# Fitting a minibinder to an SCP domain

How do you grip a surface that mixes glutamates, glycines and aromatic rings? Charged groups and exposed backbone are comfortable in water, so a binder has to compensate for the water it displaces. That is the problem facing a 63-residue minibinder at this site on an SCP domain-containing protein from flowering plants (Mesangiospermae).

Target sequence: MACVLVLAAAGVGRAQYSPQDYLDAHNEARAQVGVGSMEWDDTDRDCQLVHSEGEYGENLCKGPQGTAADAVELWVSENQYYDYNSNSCEEGRECGHYTQVVWRNSVKLGCARVTCNTGDVLITCNYSPPGNYGDERPY

Starting binder: RRVRELIARRRAAHAAAAGDENAPRLLRAEAEEASNGYVRVTFTFRRGGVILTNRMPYRDEEV

In silico complex, binder last:
């Protein structure tokens, strides 16, 4: 007898690129460091390498393939180079994607995914209020 | 002007990690004024086979 639990799970989460997929990935990382969950905001939906209107933090990833979870995992992987006690990043590395993902005061998230002419997938997320202020810890 | 100096420092730091294919390489940085008096710098990096961008706010006196 086949299990039909798939229908009960409301297949939306299976798109791997839905607003909920981006939210789930961000909020999982934020929960690990004890910050509150973000909520979705539909403000930015275009494939542009230009600034979004308004004052937002931004993480962007462009590469050959990727889901919402893949992009967030790539950004969060910088945590291996981040030292909370000194609020610093290992020399030669960048930690600003991770710190933006887990930035306590950033409470609205909007993301978009576009396939560019080259076949690369561009994923961008905007954060409001913006994070990464240098003298503040993310959490 | 000061953004150029930020770029040079970031590139020098990345060179210290040369030999690690996952080390970031700075491709460009773009600065714009924010309404709260900060300067927002959007950094673009190459890390292996992917391009990454991140936005960092700086106080005017920091840049």
């Amino acid at each position: 007898m086949a299990c039909v639990l798939v229908l009960a799970a409301a297949g939306v989460g299976r798109a791997q690129y839905s607003p909920q997929d981006y939210l789930d990935a961000h909020n999982e990382a934020r929960a690990q460091v004890g910050v509150g969950s973000m909520e979705w905001d539909d403000t930015d939906r275009d494939c542009q390498l230009v600034h979004s209107e308004g004052e937002y933090g931004e993480n962007l990833c462009k590469g050959p393939q990727g889901t919402a979870a893949d992009a967030v995992e790539l950004w969060v992987s910088e945590n291996q180079y981040y030292d909370y006690n000194s609020n610093s990043c290992e020399e030669g590395r960048e930690c600003g994607h991770y710190t933006q993902v887990v930035w306590r005061n950033s409470v609205k998230l909007g993301c978009a995914r576009v396939t560019c002419n080259t076949g690369d997938v561009l994923i961008t997320c905007n954060y409001s209020p913006p994070g990464n202020y240098g003298d503040e810890r993310p959490y | 002007r000061r953004v150029r100096e930020l770029i040079a420092r970031r590139r020098a730091a990345h060179a210290a990690a040369a030999g690690d294919e996952n080390a970031p390489r700075l491709l460009r940085a773009e600065a714009e004024e924010a309404s709260n008096g900060y300067v927002r710098v959007t950094f673009t990096f190459r890390r292996g086979g992917v391009i990454l961008t991140n936005r960092m706010p700086y106080r005017d006196e920091e840049v």

Every structure and binding outcome here is a computer prediction rather than a measurement. Each trial is compared with the baseline, the best design so far, and all replacements are in the binder.

## R10E + A16L + R47K

Binder R10 forms a salt bridge with target E94, A16 grazes target E91, and R47 bonds to target S77 and E78. What follows from replacing all three?

The design ranks far lower, with no reliable placement on the target. Repulsion between the new glutamate and target E94 is plausible, but is not tested alone.

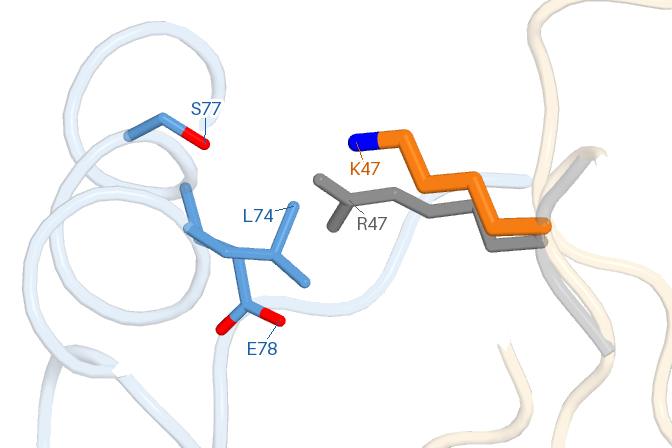
R47K near target L74, S77 and E78, with the old side chain gray, the new one orange and target residues blue. Dashes in these pictures mark polar contacts in a single prediction; a bond that most other predictions lack is treated as absent in the text.

## S35K + V50F + R55Y + P57F

Binder S35 hydrogen-bonds to target E55, V50 brushes target L74, R55 salt-bridges target E58, and P57 rests on target N132 and Y133. How do a lysine and three rings fare?

The modelled interface improves, making this the baseline. F50 packs against target C61, G63, P64 and L74, while Y55 lies along target Y56 to E58. F57 reaches target P130 and makes backbone hydrogen bonds with target N132 and G134. Broader packing probably helps, though no single replacement can take the credit.

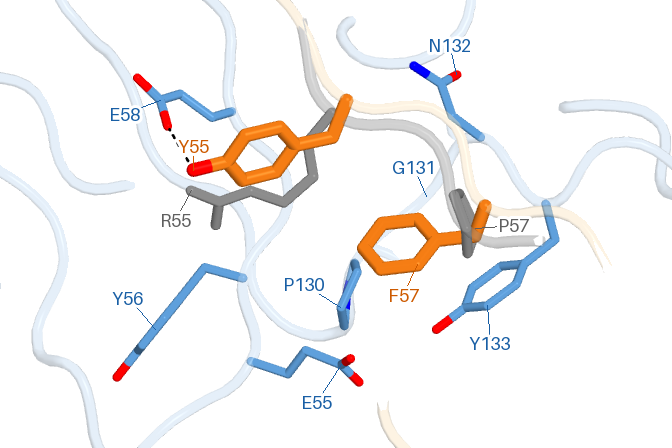
R55Y and P57F near target Y56, E58, P130 and Y133.

## A23I + F50P + Y55K

Binder A23 skims target G92 and R93, while F50 and Y55 cover target L74 and Y56, respectively. What do isoleucine, proline and lysine do here?

Predicted affinity decreases sharply, and the binding arrangement becomes uncertain. Two rings are gone, and proline may distort the binder's third strand, which pairs with the target.

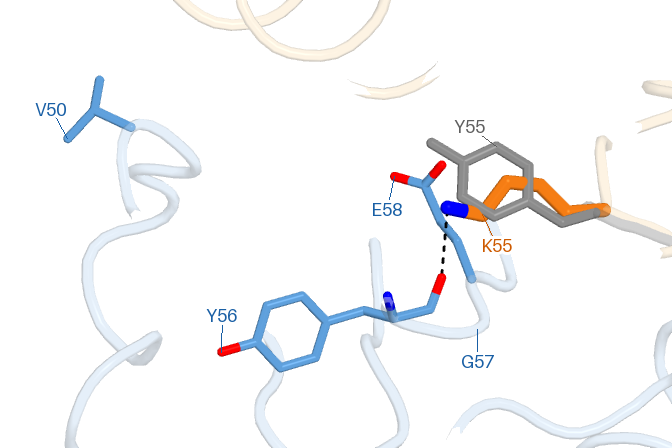
Y55K beside target Y56, G57 and E58.

## R46D + F50I + I51G + M56Q

Binder R46 has no lasting contact, F50 meets target P64, I51 pairs backbones with target K62, and M56 leans on target N132. How does changing them compare?

It ranks far lower and yields no dependable complex. A flexible glycine may loosen the strand, compounding the loss of the ring.

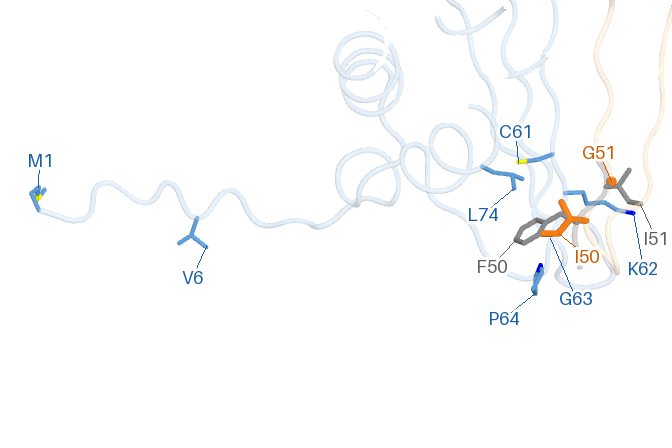
F50I and I51G near target K62, P64 and L74.

## M56S + F57T

Binder M56 touches target N132, and F57 sits against target P130 and Y133. What if both become small and polar?

The modelled interface deteriorates. T57 keeps the backbone bonds but loses target P130, and S56 hardly reaches target N132, suggesting that side-chain packing matters here.

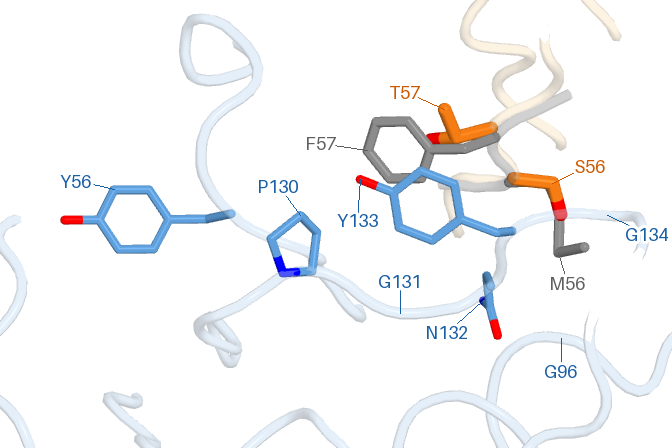
M56S and F57T near target P130, N132 and Y133.

## G49D + T53E + M56E

Binder G49 grazes target P64, T53 pairs with target L60, and M56 contacts target N132. How does the site respond to three more acids?

Predicted affinity increases, and all three carry forward. D49 rests on target P64, and E53 preserves the backbone pairing. Yet E53 and E56 approach like charges on target E58 and E94, so the contacts explain the gain poorly.

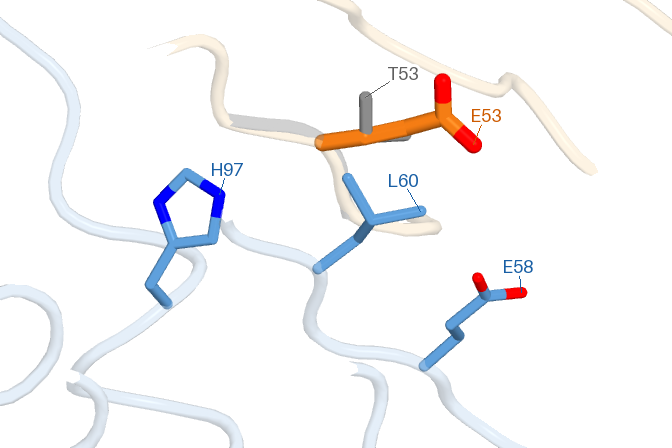
T53E beside target E58, L60 and H97.

## R10K + D60A

Binder R10 both packs against and salt-bridges target E94, while D60 has no stable partner. Do lysine and alanine make a difference?

This variant ranks lower. K10 retains the salt bridge without the packing, and binder H14 loses hold of target E94, which may account for the decline.

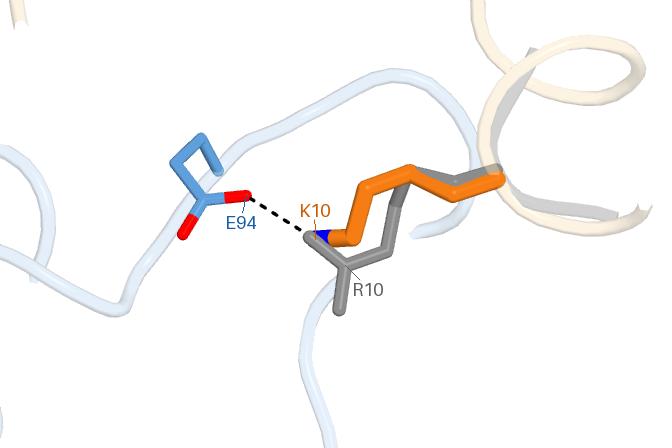
R10K beside target E94.

## N22D + N54Y

The backbone of binder N22 bonds to target R93, while N54 bonds to the backbone of target G96 and touches target H97. What happens with aspartate and tyrosine?

Predicted affinity decreases. D22 keeps its bond and Y54 packs against target E94, G96 and H97, but binder A17, P24 and F45 each lose packing, perhaps outweighing the gains.

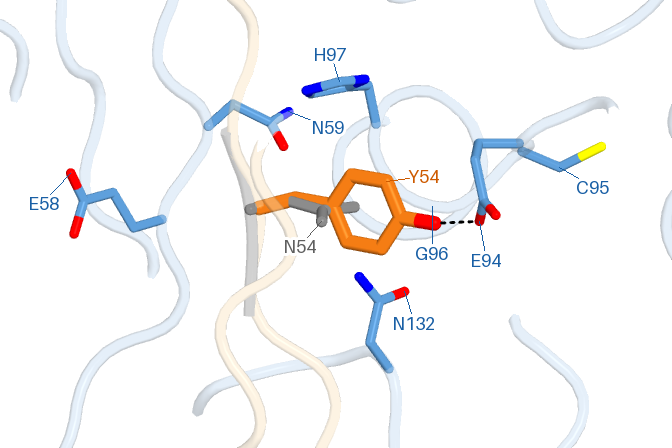
N54Y among target E94, G96 and H97.

## F50L + E53P + F57L + E62Q

Binder F50, E53 and F57 meet target L74, L60 and Y133, respectively, while E62 has no regular contact. Where do these four replacements lead?

The design ranks far lower, and its position cannot be trusted. Proline lacks the amide hydrogen used in strand pairing, making it a suspect alongside the missing rings.

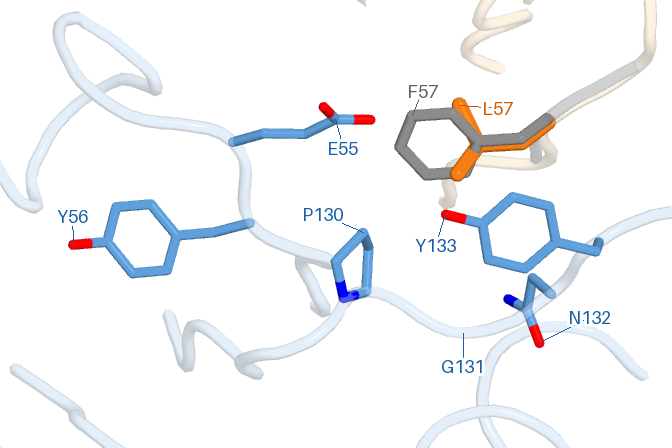
F57L near target P130, N132 and Y133.

## I51K + L52R + E53L + E56R

Binder I51 and E53 pair with the target's strand, L52 nestles against target C61, L74 and H97, and E56 lies near target E94. What does a swing toward positive charge bring?

A large decrease in predicted affinity follows, without a credible binding arrangement. Forcing arginine into the largely nonpolar seat of binder L52 is one likely cost.

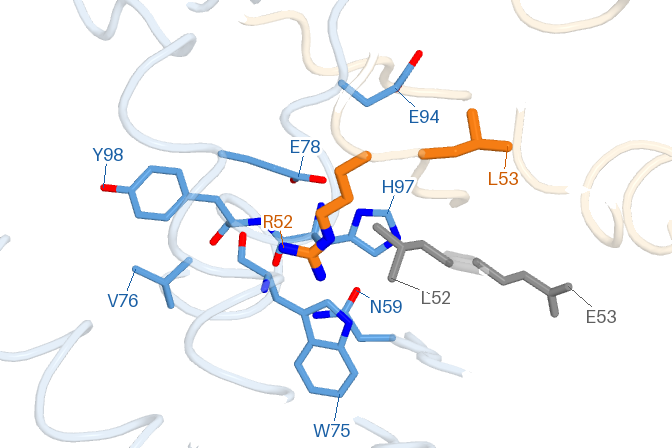
L52R and E53L laid onto the earlier design's pose, near target N59, W75 and H97.

## H14R + A34N + E53M + Y58N

Binder H14 engages target G92 to E94, A34 skims target E55, E53 pairs with target L60, and Y58 covers target G134. How does this set perform?

The modelled interface deteriorates. M53 maintains the pairing, but R14, N34 and N58 make no lasting contacts, which probably explains the loss.

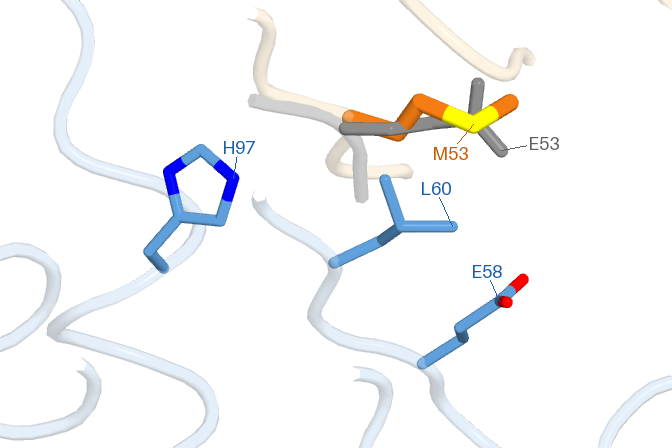
E53M beside target E58, L60 and H97.

## K35R + R47L + F50L + N54Y

Binder K35 touches target E55, R47 bonds to target S77, F50 covers target P64, and N54 bonds to target G96. What comes of changing these together?

The combination ranks lower. Y54 packs against target E94, G96 and H97, but both leucines only brush the target and may be too short.

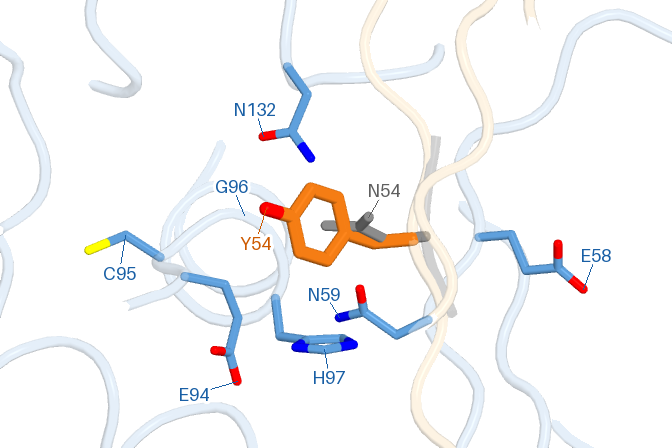
N54Y near target N59, E94, G96 and H97.

## R10K + R28S + K35S + Y55R

Binder R10 and K35 contact target E94 and E55, respectively, Y55 lines target Y56 to E58, and R28 has no steady partner. What if two starting residues return with two other replacements?

The modelled interface deteriorates greatly, although R55 regains its salt bridge to target E58. Reduced packing at binder positions 10, 35 and 55 may be responsible.

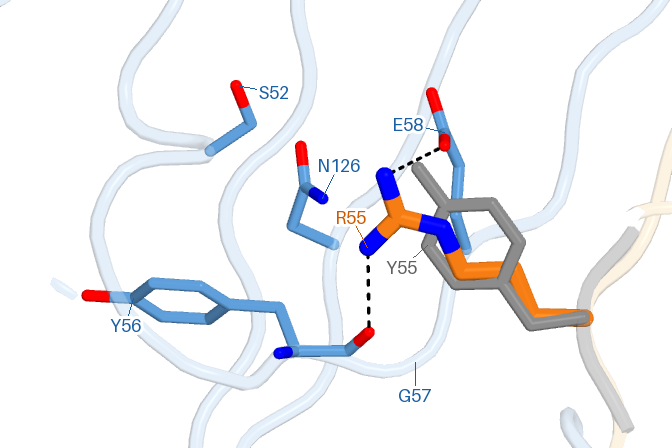
Y55R beside target Y56, G57 and E58.

## H14F + F45Y + F50V + F57R

Binder H14 and F45 both touch target E94, F50 meets target L74, and F57 meets target Y133. How does reshuffling the rings turn out?

Predicted affinity decreases. Y45 and R57 preserve their predecessors' contacts, so likelier causes are the faint contact of V50 and the hydrogen bonds that F14 cannot make.

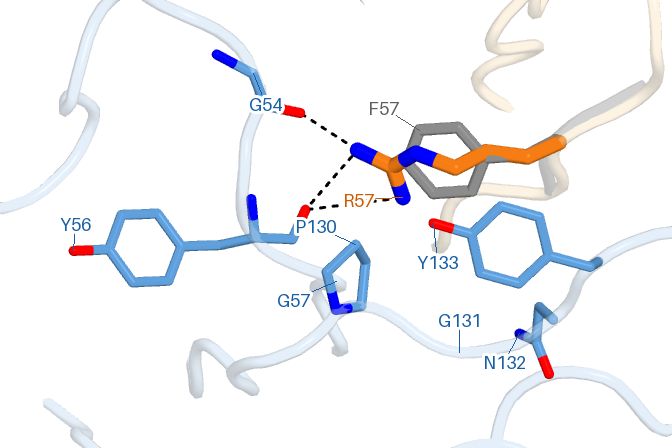
F57R near target Y56, P130 and Y133.

## R1M + N54Y

Binder R1 has no persistent contact, while N54 meets target G96 and H97. What does tyrosine do in this company?

The design ranks higher and becomes the baseline. Y54 packs against target E94, G96 and H97, and M1 stays unengaged. Binder R47 gains target L74, while R10 loses target E94. The ring plausibly helps, but its earlier appearances ranked lower, so the accompanying replacements seem to matter.

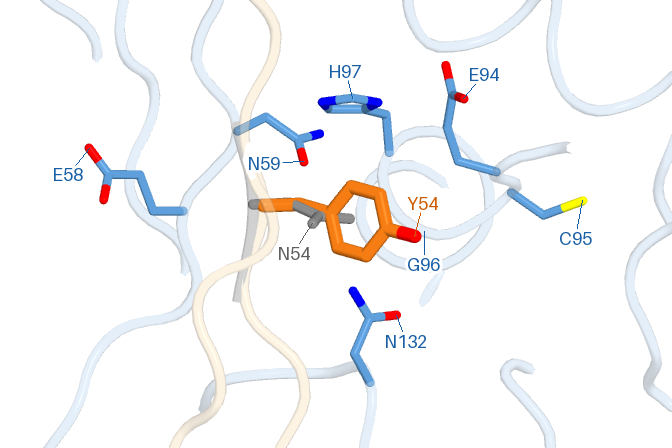
N54Y beside target E94, C95, G96 and H97.

## D20Y + A34Y + K35N + F50Y

Binder D20 salt-bridges target R93, while A34, K35 and F50 touch target E55, G54 and P64, respectively. What do three tyrosines and an asparagine change?

Predicted affinity is essentially unchanged, and the baseline stays. Y50 packs as phenylalanine did, and a bond from Y34 to the backbone of target G54 may offset the lost salt bridge.

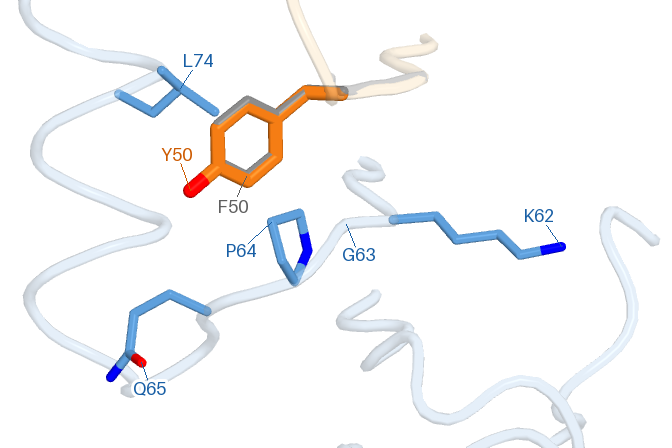
F50Y near target G63, P64 and L74.

## E53G + E56R

Binder E53 rests on target L60, close to acidic target E58, and E56 grazes target N132. What happens when both acids go?

The modelled interface deteriorates, even though R56 engages target N132 and G134. G53 keeps its backbone bonds but loses the packing, and may make the strand too flexible.

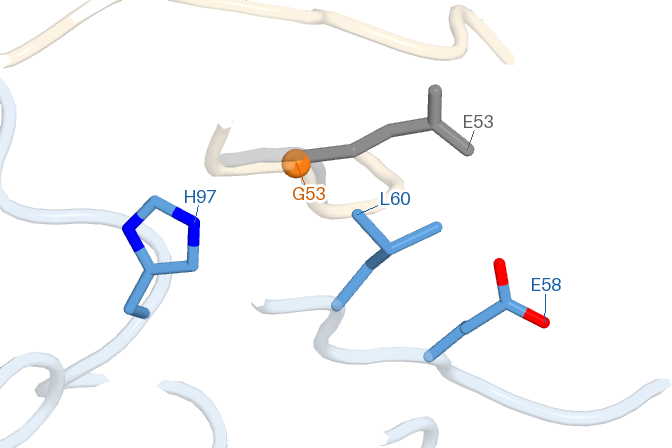
E53G beside target E58, L60 and H97.

## What this target wants

The best design comes from the R1M + N54Y trial and ranks far higher than the start. It carries R1M + S35K + G49D + V50F + T53E + N54Y + R55Y + M56E + P57F.

Final binder: MRVRELIARRRAAHAAAAGDENAPRLLRAEAEEAKNGYVRVTFTFRRGDFILEYYEFYRDEEV

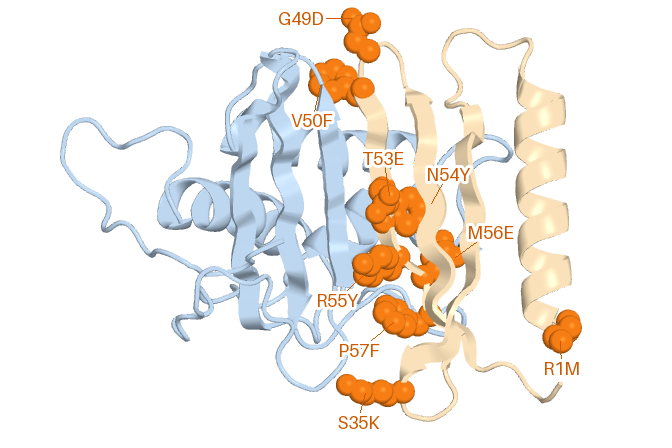
The final complex, with the target pale blue, the binder pale orange and side chains that differ from the start as orange spheres.

The predictions favor a binder strand that pairs with target K62 and L60 through positions 51 and 53, surrounded by broad side chains. That means phenylalanine or tyrosine at 50 against target P64 and L74, leucine at 52, tyrosine at 55 along target Y56 to E58, and phenylalanine at 57 against target P130 and Y133. Tyrosine at 54 suits only some combinations. Beyond the strand, the predictions favor keeping binder H14 by the target's G92 loop and R47 by target S77.

Because the replacements came in groups, these preferences are inferences. The predictions argue against proline or glycine in the pairing strand, a charge at 52 and smaller side chains in place of the rings. Despite the target's glutamates, packing appears a better guide than added positive charge.